Q: The target is an EfeO-type cupredoxin-like domain-containing protein from Pseudomonadota.

Target sequence: MKKILFTILLVSLGISSKALAQKNQENNLNNEFTIQIKDHKFIPDKIEAKANQPLKLVIENLDNTIEEFESDDLKKEKLIGSGKKIILNIQPLKAGEYKFYGDFHQKTAQGKIIIK

Starting nanobody, numbered sequentially along the chain: EVQLVESGGGVVQPGGSLRLSCAASGFTFSSNVMYWYRQAAGIERELIASIGSDGDEFYVDSVKGRFTISRDNSENTMYLQMNSLRAEDTGLYYCAKKKPSSGILQDQPKANSYWGQGTLVTVSS

A: All structures and binding outcomes here are computed predictions, not experimental measurements.

Q: With S101R and Q108G, does the nanobody still hold onto the target as well as before?

A: Yes, it is predicted to hold on even better, and becomes the current lead. In CDR3, Ser101 only grazes the target's Asp72 and Tyr101, whereas arginine rests against that tyrosine. Gln108 has no stable partner, but Gly108 makes a backbone-to-backbone hydrogen bond with target Phe104, which binder Pro109 now also touches. Either mutation could be responsible.

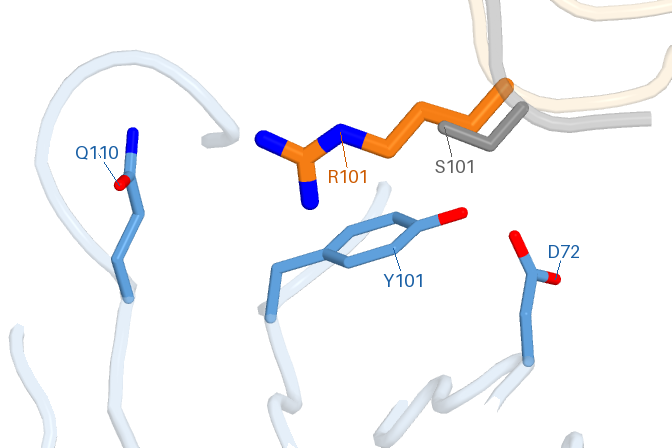
S101R near target Asp72, Tyr101 and Gln110, with the old side chain gray, the new one orange and target residues blue. Here and below, any dashes link polar atoms that lie close in one sampled model; some don't hold up in repeat predictions, and the text doesn't count them.

Q: Does F58I, in CDR2, give better affinity than the current lead has?

A: No, predicted affinity is far poorer. Phe58 lies against the target's Ile66, Leu79 and Gly81, and with isoleucine no reliable binding pose emerges. A branched side chain probably cannot cover this nonpolar patch as the flat ring does.

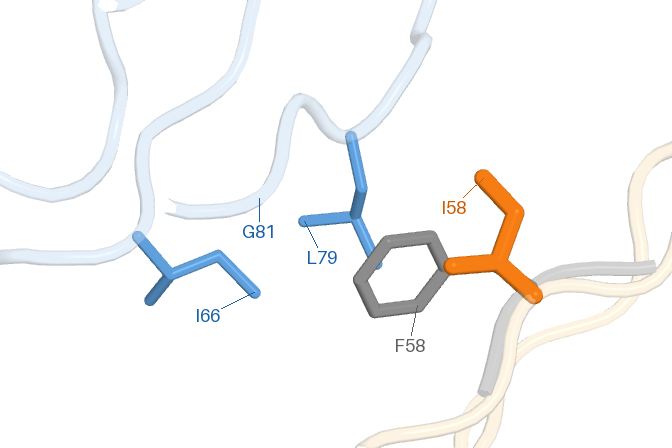
F58I beside target Ile66, Leu79 and Gly81.

Q: Would F58M be considered an affinity-maturing mutation?

A: No, it sharply erodes predicted affinity. Methionine is flexible as well as hydrophobic, yet this candidate cannot be placed with confidence either. That suggests the patch needs the ring's shape too.

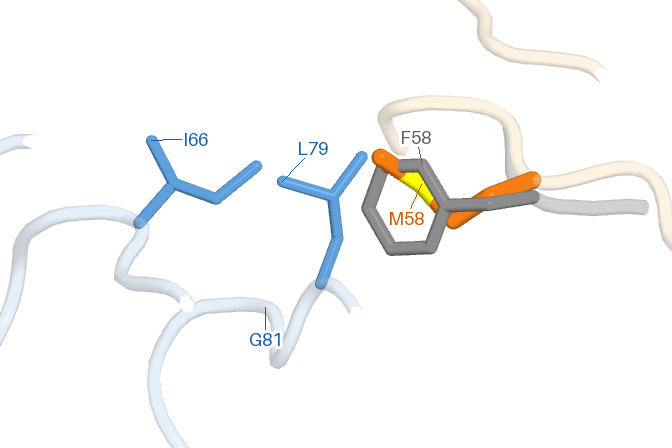
F58M beside target Ile66, Leu79 and Gly81.

Q: Does a candidate with D56G and L105V hold on as well as the current lead?

A: No, it is predicted to hold on less well. Glycine removes the salt bridge from CDR2's Asp56 to target Lys78. In CDR3, Val105 keeps leucine's contacts with target Gln106 and Lys107, but the binder's own Gln106 loses its backbone hydrogen bond to target Gln106. Both losses may matter.

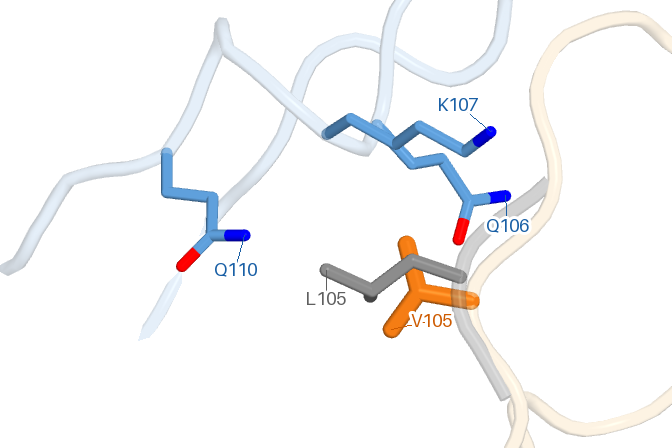
L105V with target Gln106, Lys107 and Gln110.

Q: Do F58L and G108A together give better affinity?

A: No, computed affinity is much poorer, and there is no dependable pose to inspect. Leucine removes the ring over the target's nonpolar patch, while alanine may hinder the backbone shape that lets Gly108 bond to target Phe104. The earlier Phe58 replacements suggest that losing the ring could be enough.

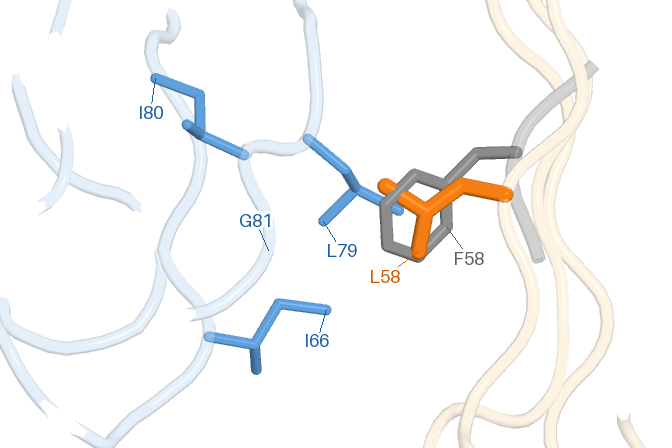
F58L with target Ile66, Leu79, Ile80 and Gly81.

Q: Would S50T, in CDR2, mature affinity?

A: No, predicted affinity falls steeply. Serine just brushes target Leu79, whereas threonine presses against it. Binder Gly108 gains a backbone bond to target Asp103, but binder Tyr35 loses contact with target Leu79, and binder Leu105 with target Gln106. The extra methyl group may crowd a snug interface.

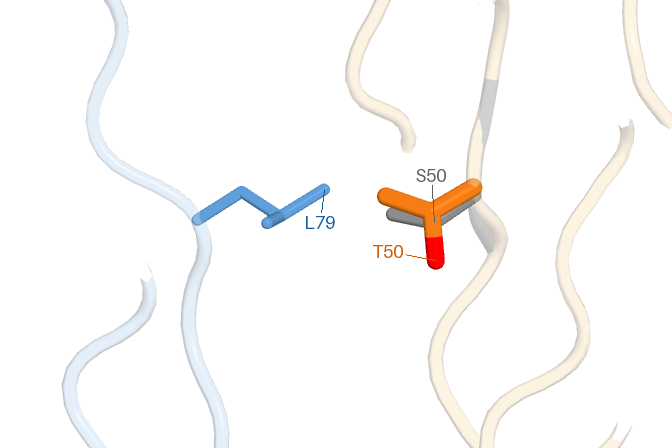
S50T next to target Leu79.

Q: With K98I and I104H, both in CDR3, does the binder keep its hold?

A: No, its predicted hold is far weaker, and the pose becomes uncertain. Lys98 forms salt bridges with target Glu68 and Asp103, which isoleucine cannot do, while Ile104 only skims target Gln106. The lost charge is the likelier cause, though this pair does not isolate it.

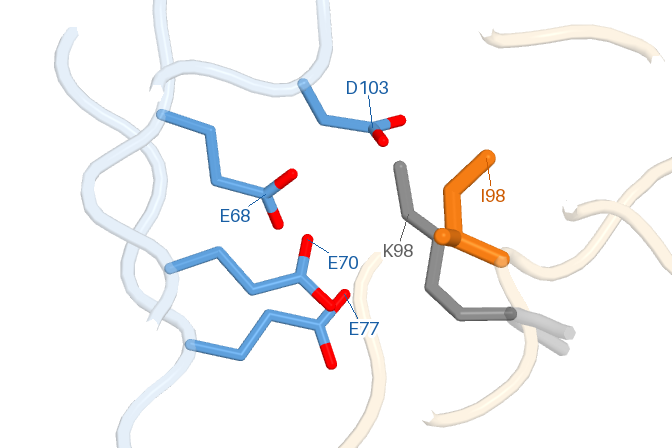
K98I with target Glu68, Glu70, Glu77 and Asp103.

Q: Does R101Y improve on the current lead's affinity?

A: No, predicted affinity is about equal, so Arg101 stays. Like arginine, the new tyrosine leans on the target's Tyr101, and it adds a backbone hydrogen bond to target Asp72. Binder Leu105 also reaches target Gln110, but the extra contacts bring no clear benefit. Either large side chain seems to serve.

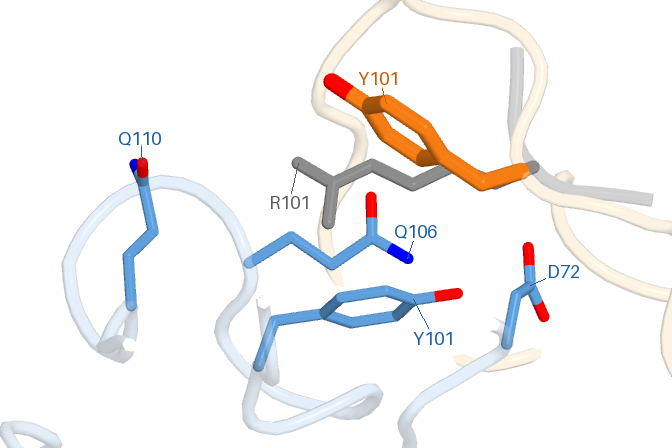
R101Y with target Asp72, Tyr101, Gln106 and Gln110.

Q: Would Q106V, in CDR3, count as affinity-maturing?

A: Yes, it matures predicted affinity and joins the current lead. Valine keeps the hydrogen bond to target Gln106, since that bond uses the backbone. Elsewhere, framework Asp61 gains a salt bridge with target Lys84, and binder Gly108 and Asn112 form hydrogen bonds with target Asp103. Valine's restricted backbone may steady the loop.

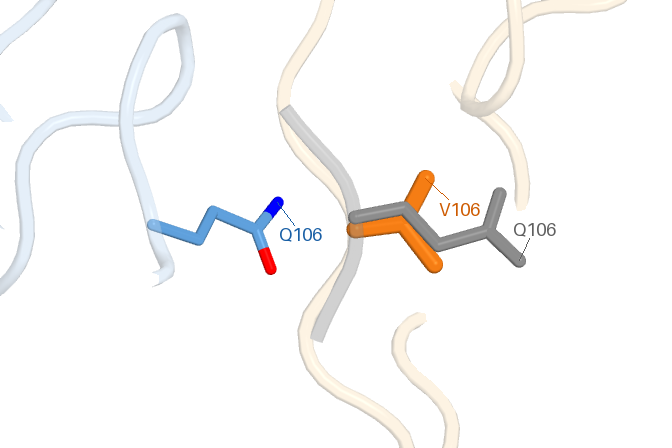
Q106V beside the target's Gln106.

Q: Does the K110G candidate hold on as well as before?

A: Yes, just as well in the prediction, but it is not carried forward. Lys110 in CDR3 has no lasting target contact, and glycine only grazes target Phe104. Binder Leu47 gains contact with that ring, while binder Gly108 and Asn112 lose their bonds to target Asp103, so gains and losses may cancel.

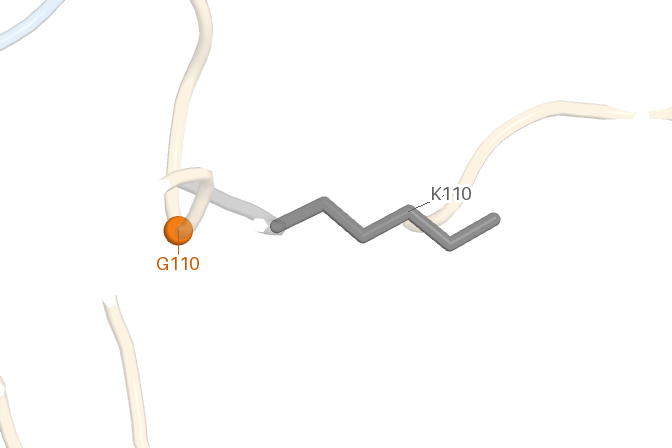
K110G, with the old binder laid onto the new pose and no target residue close enough to draw.

Q: Does L105V alone give better affinity?

A: No, modelled affinity is poorer. Valine still touches target Gln106 and Lys107, but hydrogen bonds disappear between binder Val106 and target Gln106, and between binder Asn112 and target Asp103. The first loss echoes the earlier L105V pairing, suggesting that leucine helps position the neighbouring backbone.

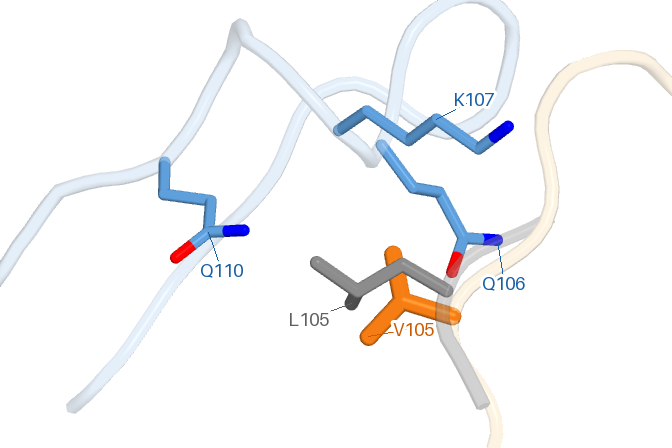
L105V near target Gln106, Lys107 and Gln110.

Q: Would S50I with P109E mature affinity?

A: No, the pair severely erodes predicted affinity. Ile50 pushes against target Leu79 and Phe104, while Glu109 gives up proline's contact with Phe104. The pose shifts, and despite new contacts elsewhere, binder Tyr35 and Leu47 come away from Leu79. This fits crowding at position 50, although losing the rigid proline may contribute.

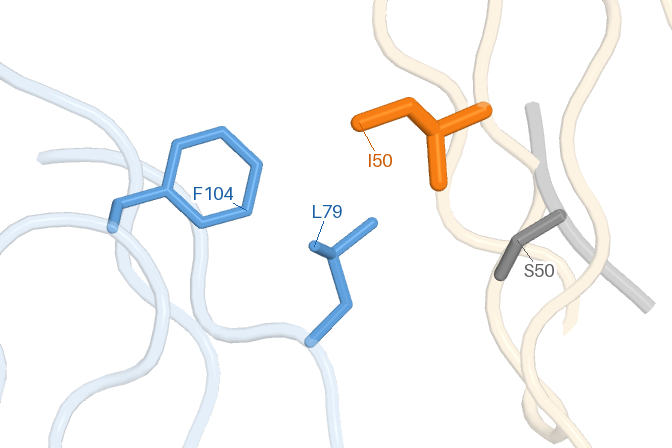
S50I with target Leu79 and Phe104.

Q: With R101Y and D107K, does the binder hold on as well?

A: No, it is expected to hold on less well. Asp107 in CDR3 nestles against target Phe104, His105 and Lys107, and hydrogen-bonds to the backbone of target Gln106 and Lys107. Lysine cannot accept such bonds and finds no steady partner. The new tyrosine still meets target Tyr101, and R101Y alone is about neutral in an earlier candidate, so D107K is the likelier cause.

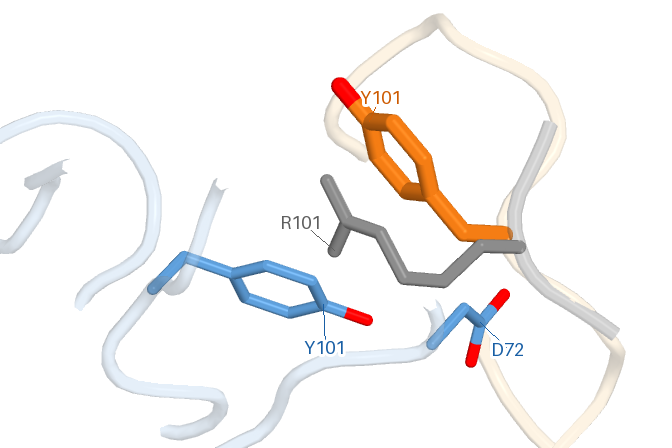
R101Y near target Asp72 and Tyr101, with the old binder laid onto the new pose.

Q: Does V33R, in CDR1, give better affinity than the current lead has?

A: Yes, predicted affinity is better, and the mutation is kept. Both residues lie against target Glu77. A positive charge plausibly suits this acidic area, though Arg33 shows no salt bridge. Binder Leu47 gains contact with target Ile66 and Phe104, while losses include binder Asp54's salt bridge to target Lys78, so the contacts do not fully explain the gain.

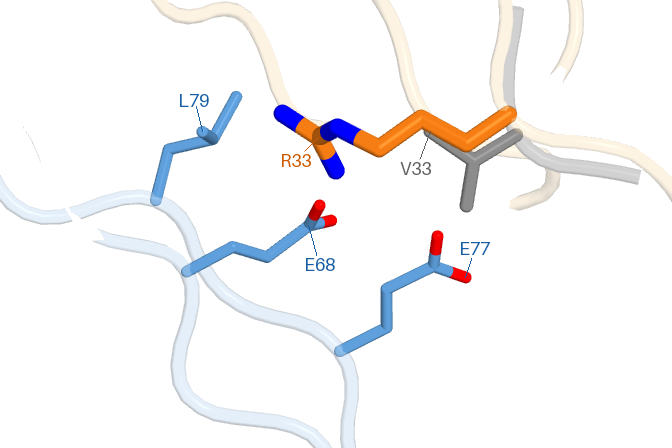
V33R with target Glu68, Glu77 and Leu79.

Q: Would K98Y be an affinity-maturing mutation?

A: No, computed affinity drops sharply. In the current lead, Lys98 forms salt bridges with the target's Glu68, Glu70, Glu77 and Asp103. Tyrosine still touches Asp103 but has no charge to offer this acidic cluster, which probably explains the drop.

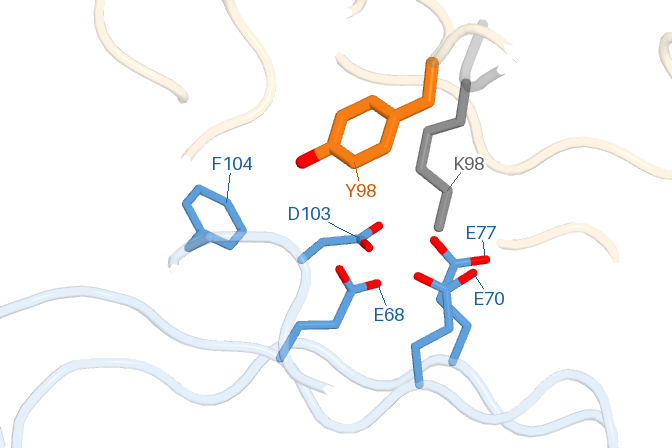
K98Y with target Glu68, Glu70, Glu77, Asp103 and Phe104.

Q: Does the K98D candidate keep its grip?

A: No, its predicted grip is far weaker. Aspartate puts a negative charge near target Glu70, Glu77 and Asp103, presumably turning attraction into repulsion. Binder Tyr35 also loses its hydrogen bond to target Glu68.

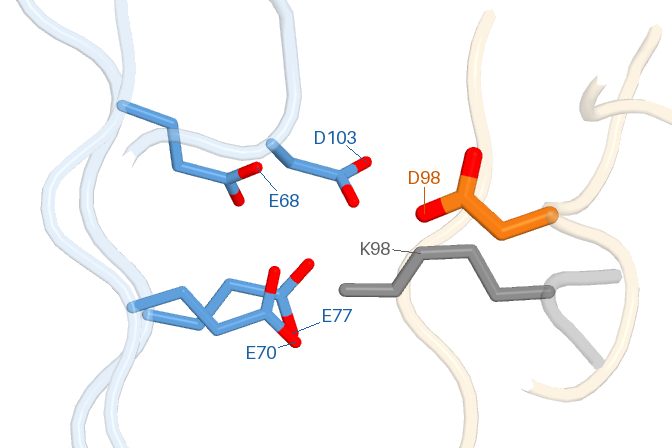
K98D among target Glu68, Glu70, Glu77 and Asp103.

Q: Do Y35L and D107L give better affinity?

A: No, predicted affinity is far poorer. Tyr35 in CDR1 hydrogen-bonds to target Glu68 and Glu77, and binder Asp107 to the backbone of target Gln106 and Lys107. Leucine's side chain can do neither job, and neither replacement stays in contact. Binder Arg33 gains a salt bridge with Glu77, apparently too little to compensate. Each mutation's share is unclear.

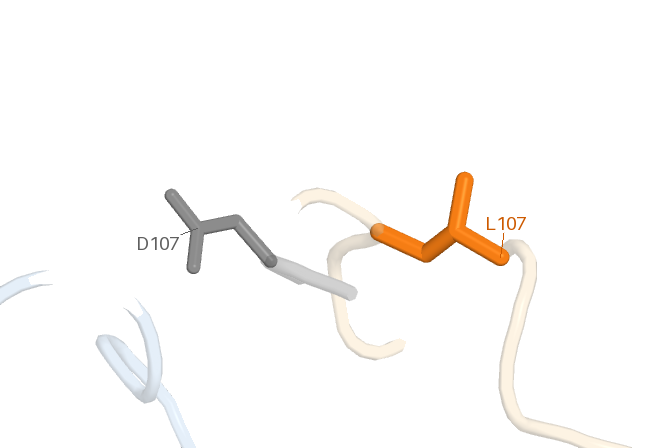
D107L, with the old binder laid onto the new pose and no target residue near enough to show.

Q: Would R33F mature affinity?

A: No, it erodes predicted affinity. Phenylalanine sits against target Glu77 as arginine does, but binder Leu47 loses contact with target Phe104. With valine also trailing arginine, charge seems more useful here than nonpolar bulk.

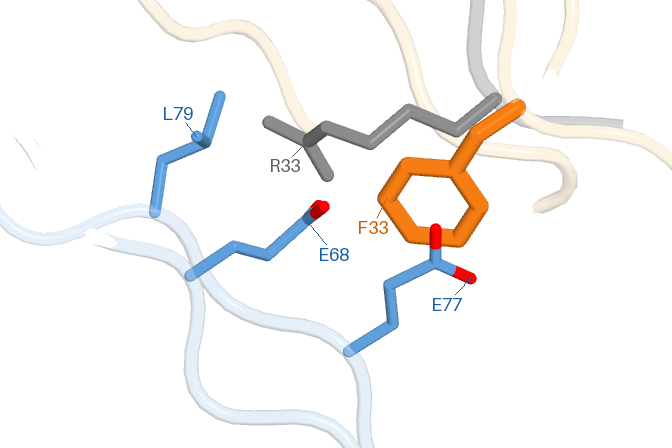
R33F with target Glu68, Glu77 and Leu79.

Q: Which candidate ranks best overall?

A: The one carrying V33R, S101R, Q106V and Q108G. It is predicted to bind far better than the start, with a confidently modelled interface.

Its sequence: EVQLVESGGGVVQPGGSLRLSCAASGFTFSSNRMYWYRQAAGIERELIASIGSDGDEFYVDSVKGRFTISRDNSENTMYLQMNSLRAEDTGLYYCAKKKPRSGILVDGPKANSYWGQGTLVTVSS

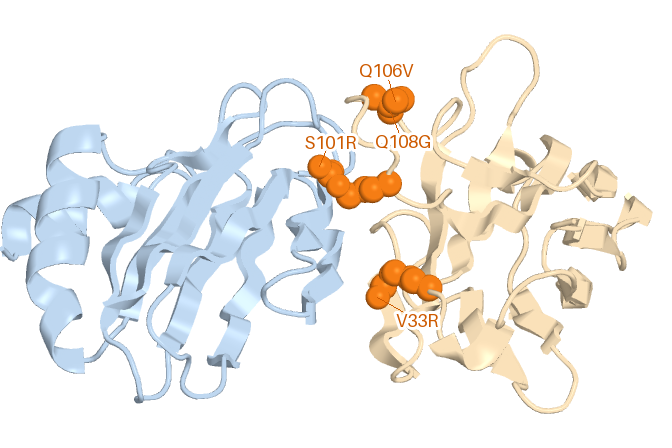
The whole final complex, with the target pale blue, the binder pale orange and side chains that differ from the start as orange spheres.

Q: What does this target want from a binder?

A: The predictions favor positive charge and hydrogen-bond donors facing its acidic cluster: binder Lys98 among target Glu68, Glu70, Glu77 and Asp103, with binder Tyr35 and Arg33 alongside. They favor an aromatic ring at binder position 58 over target Ile66, Leu79 and Gly81, supported by framework Leu47 and a small Ser50. Binder Asp56 and Asp61 pair with target Lys78 and Lys84, though neither is tested alone.

Along the target loop from Phe104 to Lys107, the favored CDR3 has Leu105 for packing, Val106 and Gly108 for backbone bonds, and Asp107 as a hydrogen-bond acceptor. Binder position 101 takes arginine or tyrosine, and 110 tolerates glycine. The predictions argue against removing or reversing the charge at 98, replacing the ring at 58 with an aliphatic chain, enlarging 50, shortening 105, or giving up the hydrogen bonds at 35 and 107.